Researcher: The target is listed as a thymidylate kinase, though this may be just one domain. The binder is a nanobody, with each chain numbered sequentially rather than by an antibody scheme.

Target: MNDTVNHPRYYTAYKGIEVIQLTEQLPFNRGNAVKYVARAGLKSKETEVQDLEKAAWYIQREIARIKEEAK

Starting nanobody: EVQLVESGGGLVQPGGSLRLSCAASGRTSSIFATGWFRQAPGQEREFVALISSDGKFTDYSDSAKGRFTISRDNAKNTVYLQMNSLKPEDTGVYFCAAETISSGGFDYWGQGTQVTVSS

Structure prediction before any mutation:
Amino acid sequence: MNDTVNHPRYYTAYKGIEVIQLTEQLPFNRGNAVKYVARAGLKSKETEVQDLEKAAWYIQREIARIKEEAK
Amino acid sequence: EVQLVESGGGLVQPGGSLRLSCAASGRTSSIFATGWFRQAPGQEREFVALISSDGKFTDYSDSAKGRFTISRDNAKNTVYLQMNSLKPEDTGVYFCAAETISSGGFDYWGQGTQVTVSS
């Protein structure tokens, strides 16, 4: 559990759930993908698409890693 | 393997600036992304910034966004973290880390460089 950074307000938008509790248990790429999907549009409407694009990057990175391992 | 060496840390007053460098050597062609993390005493290591090896993707923690800029110099295999408007909360040991194509996370880490923001 990482409490050294204040839980950003966008993480408290989900009643009774802090996204960090799930994402800190995931591998880095998967955790960040979930973080950006969950936060998209909550911090700012102007950054909603950017957040979704970041989530996509982390997903595609994880897919590439898995395909490389399968070789 | 990959080796990472950080430099550029030091003591700075609030509002000041520092530029950290992360020099990579070894099998650098295997690096997909380079990141900066920091750790204050008694705290867990936290993400600060990331840049992909092709330079097309960058990401920042909320605390870094707007104040810190990550960049790379391909010719030198070096990634930089420009830190502006530094605050006492930025104090900690800053680690450079590399994510390789064959790993599920950051599997290569530097030794860290101390950044202290204090009057």
């Amino acid at each position: 559990m990482n409490d050294t950074v204040n839980h950003p307000r966008y993480y408290t938008a989900y009643k009774g759930i802090e996204v960090i509790q799930l994402t800190e248990q995931l591998p880095f790429n998967r955790g960040n993908a979930v973080k950006y999907v969950a936060r998209a549009g909550l911090k700012s409407k102007e950054t909603e698409v950017q957040d979704l694009e970041k989530a996509a990057w982390y997903i595609q990175r994880e897919i590439a890693r898995i395909k490389e391992e399968a070789k | 393997e990959v080796q990472l060496v950080e430099s550029g840390g030091g003591l700075v007053q609030p509002g000041g600036s520092l530029r950290l460098s992360c020099a990579a050597s070894g099998r650098t062609s295997s690096i997909f992304a380079t990141g900066w993390f920091r750790q204050a005493p008694g705290q867990e290591r936290e993400f600060v910034a990331l840049i992909s090896s092709d330079g097309k993707f960058t990401d920042y923690s909320d605390s870094a966004k707007g104040r810190f800029t990550i960049s790379r110099d391909n010719a030198k295999n070096t990634v930089y973290l420009q830190m502006n408007s530094l605050k006492p909360e930025d104090t900690g040991v800053y680690f450079c880390a590399a994510e390789t194509i064959s790993s599920g996370g950051f599997d290569y880490w530097g030794q860290g460089t101390q950044v202290t923001v204090s009057s």

What is the site like?

Modeller: It is mostly helical, with aromatic residues such as target F28, Y36, W57 and Y58 beside charged ones such as K54, R61, R65 and E68. All structures and binding effects here are computed, not measured.

Researcher: What does F57I in CDR2 do, together with F106I in CDR3?

Modeller: Predicted binding is reduced. Binder F57 lies against target K54, W57 and Y58, and binder F106 against target F28. With both rings replaced, the nanobody has no reliable placement. Branched isoleucine may fit these aromatic surfaces poorly, though either change could be responsible.

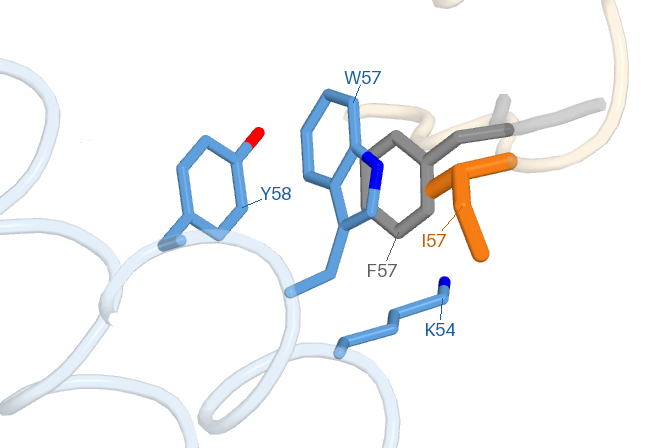
Binder F57I beside target K54, W57 and Y58, with the old side chain gray, the new one orange and target residues blue. These views use one predicted model apiece and draw its polar contacts as dashes; a bond that most other predictions lack is treated as absent in the text.

Researcher: And F32E in CDR1, with T58Y in CDR2?

Modeller: This pair is predicted to impair binding. Binder F32 rests on target W57 and R61, while binder T58 only grazes target K54. Glutamate might seem a natural partner for arginine, but it gives up the ring's broad surface, and no dependable pose emerges.

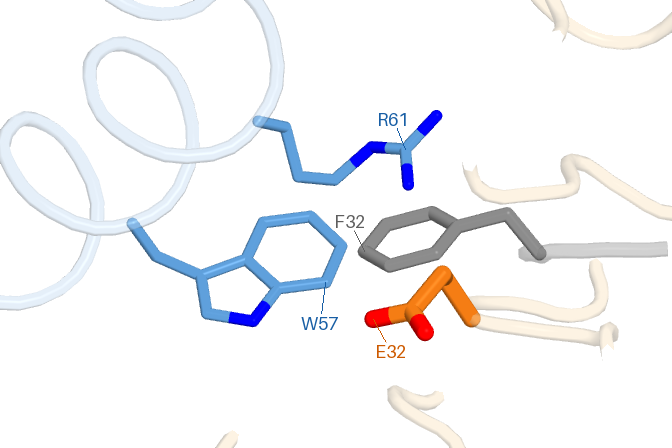
Binder F32E near target W57 and R61.

Researcher: What about F32Y and T58W?

Modeller: Predicted binding is improved, making this the current lead. Tyrosine keeps the contacts with target W57 and R61, and tryptophan still only brushes target K54. Binder L50 gains contact with target Y58, while binder D62 loses its hydrogen bond to target Y10. Neither change can be credited separately.

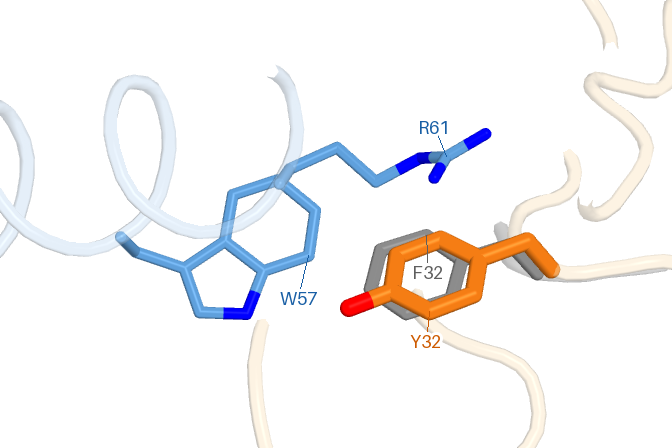
Binder F32Y near target W57 and R61.

Researcher: Suppose Y32F is combined with S103E in CDR3?

Modeller: That variant is predicted to impair binding. Phenylalanine keeps target R61 but loses target W57. The glutamate, like the serine, hardly reaches target R61 and R65, so its charge finds no firm partner. The lead keeps Y32 and S103.

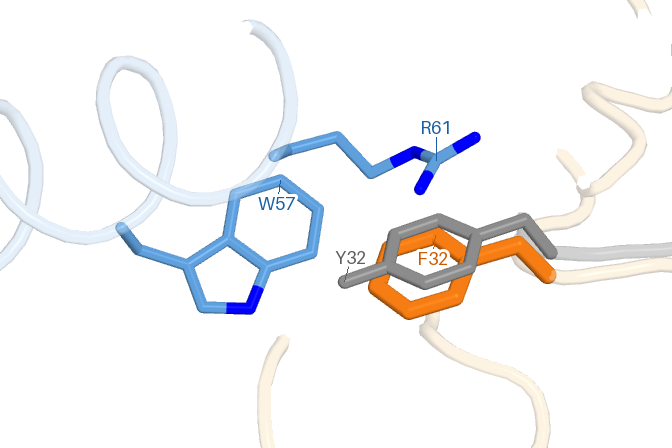
Binder Y32F near target W57 and R61.

Researcher: How do L50G in CDR2 and I101L in CDR3 fare?

Modeller: Predicted binding is sharply reduced, with no trustworthy pose. Binder L50 sits against target F28 and Y58, and glycine removes that hydrophobic filling. Binder I101 touches target E68 and hydrogen-bonds through its backbone to target R61, an arrangement leucine might also disturb.

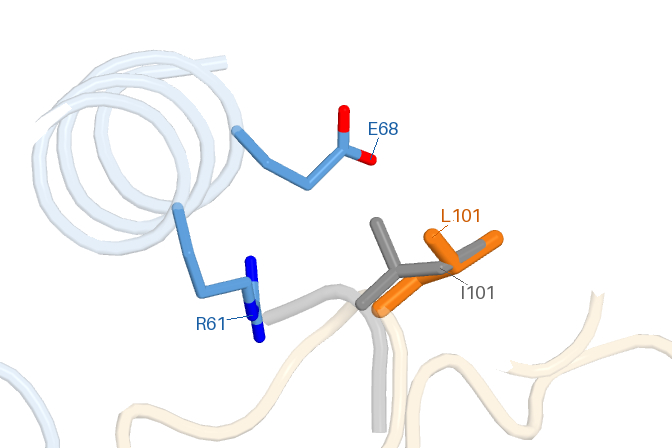
Binder I101L near target R61 and E68, with the variant overlaid on the earlier pose.

Researcher: What does Y32R do alone?

Modeller: It is predicted to impair binding. Tyrosine's contacts with target W57 and R61 give way to an uncertain pose. A positive charge beside target R61 may be unfavorable in this design.

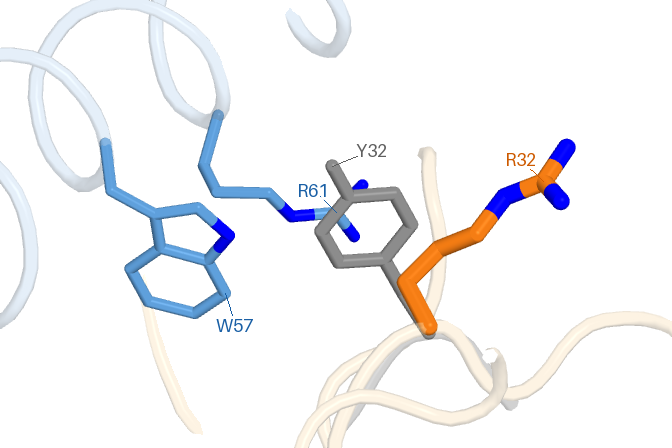
Binder Y32R near target W57 and R61.

Researcher: And K56S in CDR2, with E99S in CDR3?

Modeller: Predicted binding is essentially unchanged, so the lead stays. Binder position 56 makes no lasting contact either way. Serine 99 gives up glutamate's hydrogen bond to target N29 and salt bridge with target R61. Those may contribute little overall, since charged groups pay to shed water.

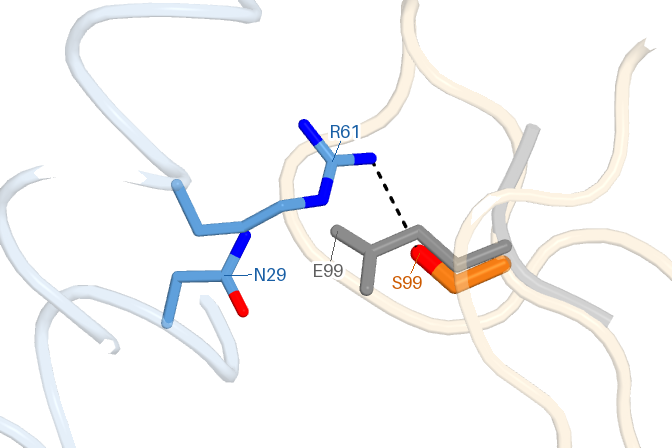
Binder E99S near target N29 and R61.

Researcher: What happens with L50H and F106Y?

Modeller: They are predicted to impair binding severely. Both original binder residues touch target F28, with L50 also meeting target Y58, and the variant cannot be placed reliably. Each change adds polarity, which this hydrophobic patch may tolerate poorly.

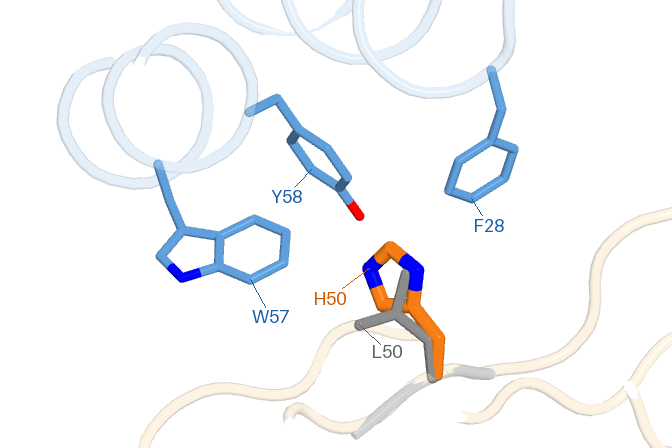
Binder L50H near target F28, W57 and Y58, with the variant overlaid on the earlier pose.

Researcher: How about Y32W?

Modeller: Predicted binding is reduced. The larger ring keeps target W57 and R61 and additionally reaches target A64. The contacts do not explain the decline, and touching more residues is evidently no guarantee of improvement.

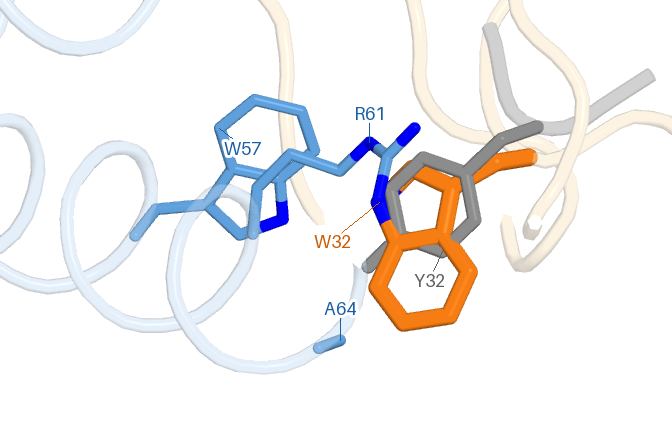
Binder Y32W near target W57, R61 and A64.

Researcher: What does E99M do?

Modeller: It is predicted to improve binding and joins the current lead. Methionine trades glutamate's hydrogen bond and salt bridge for packing against target F28 and N29. Binder I101 gains target A64, and the backbone of binder G104 hydrogen-bonds to target N29, although binder T100 loses its backbone bond to target R61. A flexible, nonpolar chain probably suits F28 better than charged glutamate or short serine.

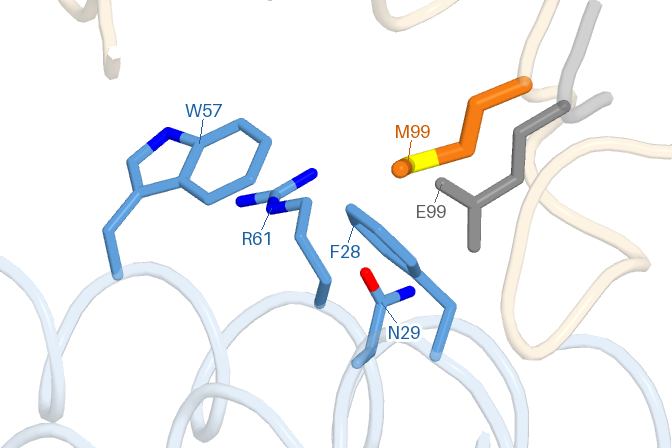
Binder E99M among target F28, N29, W57 and R61.

Researcher: And S102N in CDR3?

Modeller: Predicted binding is about the same, and the change is not kept. Serine skims target R65 and E69, asparagine skims target R65 and E68, and binder M99 picks up target R61. Neither small polar side chain engages firmly at this edge.

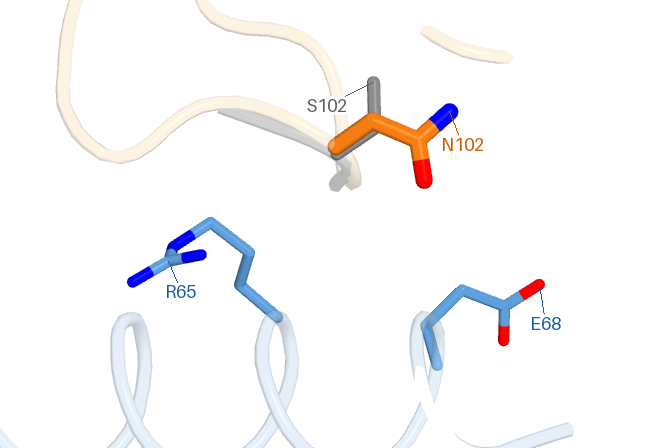
Binder S102N near target R65 and E68.

Researcher: What about Y32W with F57L?

Modeller: Predicted binding is greatly reduced, and the pose becomes unreliable. Binder Y32 contacts target R61 in the current lead, while binder F57 spans target K54, W57 and Y58. Tryptophan was already unfavorable alone, and leucine may compound that by removing a flat aromatic face.

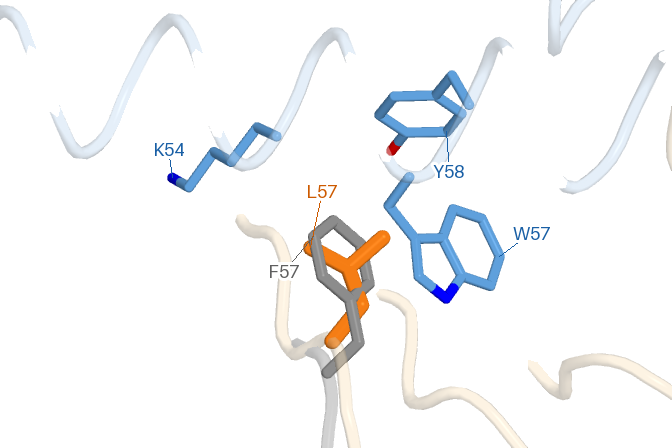
Binder F57L beside target K54, W57 and Y58.

Researcher: How do S102R and G105I, both in CDR3, compare with the lead?

Modeller: They are predicted to impair binding. Arginine only brushes target R61, R65, E68 and E69, and isoleucine loses glycine's light contact with target F28 and N29. Binder D59 and M99 gain packing, but binder I101 leaves target A64, and binder G104 loses its backbone hydrogen bonds to target F28 and N29. The loop may need glycine's flexibility to make those bonds.

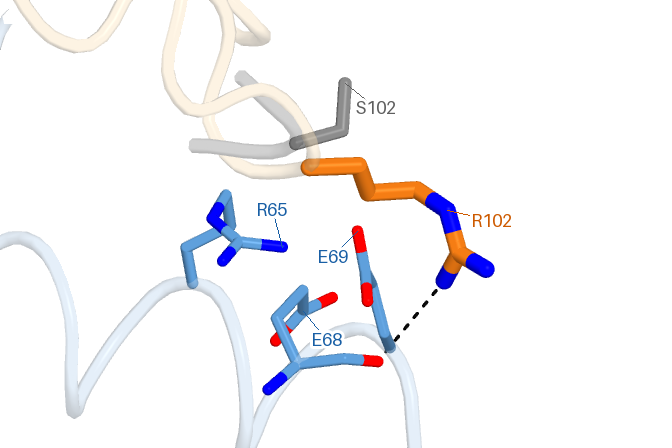
Binder S102R near target R65, E68 and E69.

Researcher: And Y32W together with L50G?

Modeller: Predicted binding is reduced. The nanobody shifts, with tryptophan reaching beyond target R61 to A64, R65 and E68, while glycine abandons target F28 and Y58. New contacts include a salt bridge from binder D54 to target R61. However, binder F37, F57 and D59 lose packing on target F28, K54 and Y36 respectively, suggesting that L50 helps seat the binder.

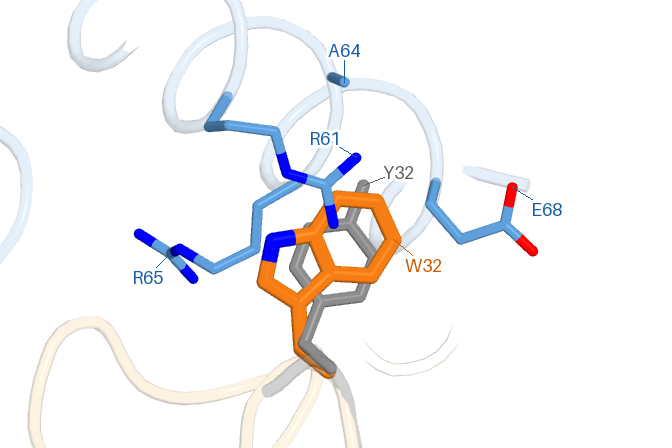
Binder Y32W near target R61, A64, R65 and E68, with the old binder overlaid on the new pose.

Researcher: What does D59Q in CDR2 do?

Modeller: It is predicted to impair binding. Glutamine keeps aspartate's hydrogen bonds to target Y36 and Y58 and adds one to target N32, but cannot form the salt bridge with target K54. Binder L50 also loses target Y58, and binder D62 its salt bridge with target R39. A short, negative side chain seems to fit best here.

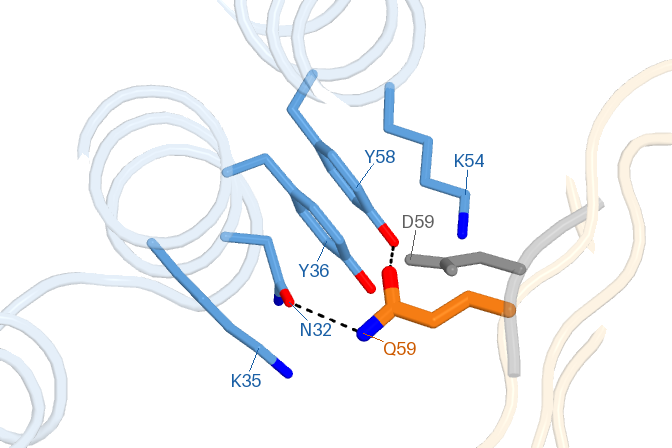
Binder D59Q among target N32, K35, Y36, K54 and Y58.

Researcher: And F57Y?

Modeller: Predicted binding is reduced. Both rings lie against target K54, W57 and Y58, so the contacts offer no explanation. The added hydroxyl may be costly to accommodate.

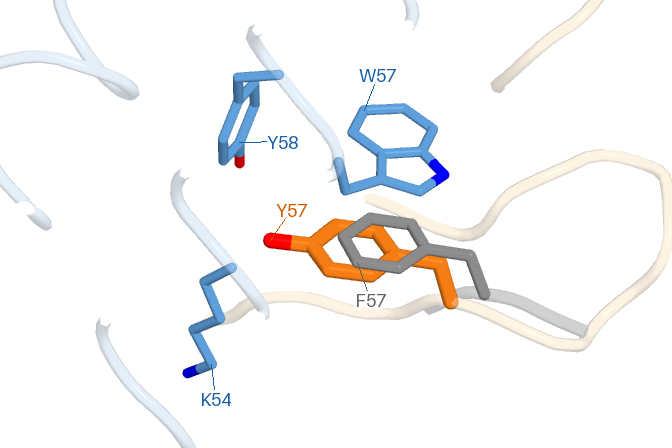
Binder F57Y beside target K54, W57 and Y58.

Researcher: What about F57W with M99H?

Modeller: These are predicted to impair binding strongly, leaving no credible pose. Tryptophan may crowd the space binder F57 occupies by target K54, W57 and Y58. Histidine is stiffer and more polar than methionine, and may fit poorly against target F28 and N29.

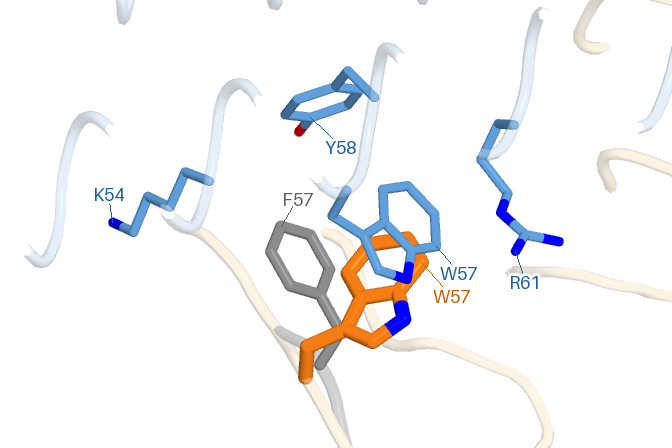
Binder F57W near target K54, W57, Y58 and R61, with the variant overlaid on the earlier pose.

Researcher: How do S30R and Y32R fare together in CDR1?

Modeller: Predicted binding is improved, and both enter the current lead. Binder position 30 goes from no stable contact to grazing target E68. Binder R32 lies against target R61, as tyrosine did, despite their like charges; arginines can stack their flat ends. Y32R alone was unfavorable before M99 arrived, so R30 or M99 may alter its effect. The contacts do not settle why.

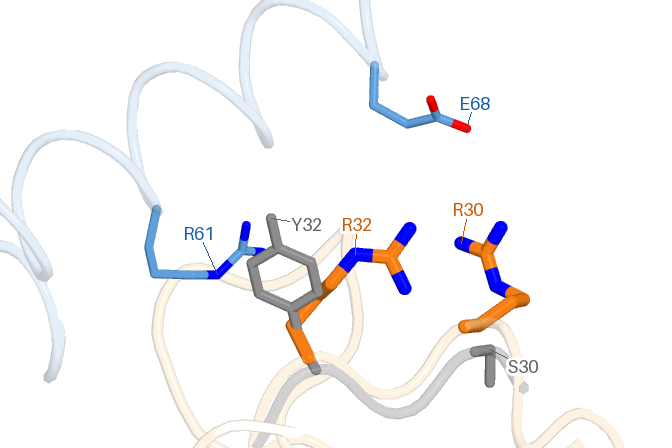
Binder Y32R and S30R near target R61 and E68.

Researcher: And A33Y in CDR1, with S103I in CDR3?

Modeller: Predicted binding is much reduced, without a reliable pose. Binder A33 sits against target W57, where tyrosine may not have room. Binder S103 lightly touches target N29, E62 and R65, polar surroundings that may disfavor isoleucine. Either change could be the cause.

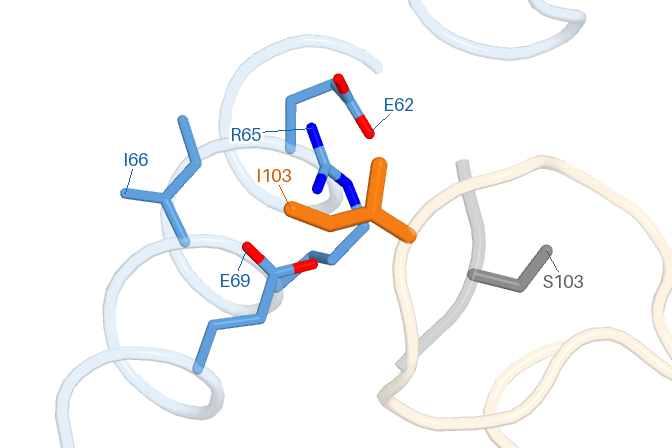
Binder S103I near target E62, R65, I66 and E69, with the variant overlaid on the earlier pose.

Researcher: Which design is best overall?

Modeller: The one carrying S30R, F32R, T58W and E99M. Its predicted binding is greatly improved over the start, and its interface is modelled with confidence.

Final nanobody: EVQLVESGGGLVQPGGSLRLSCAASGRTSRIRATGWFRQAPGQEREFVALISSDGKFWDYSDSAKGRFTISRDNAKNTVYLQMNSLKPEDTGVYFCAAMTISSGGFDYWGQGTQVTVSS

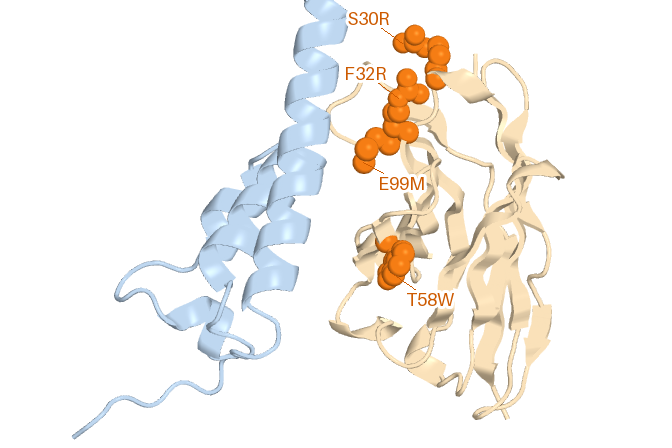
The final complex, with the target pale blue, the binder pale orange and side chains that differ from the start as orange spheres.

Researcher: What does this target want from a binder?

Modeller: The predictions favor nonpolar side chains around target F28, supplied by binder F37, F47, L50, M99 and F106. They favor phenylalanine at binder 57 against target K54, W57 and Y58, and aspartate at binder 59 to pair with target K54 and hydrogen-bond to target Y36 and Y58. Binder I101 covers target A64 and E68, while the backbone of binder G104 bonds to target F28 and N29. Binder position 32 meets target R61 and depends on context, with arginine favored only alongside R30 and M99.

They disfavor tryptophan at binder 32, tyrosine at 57 and glutamine at 59. On the weaker evidence of paired changes, they also argue against emptying binder position 50, adding polarity at 50 or 106, or adding bulk at 33 or 105.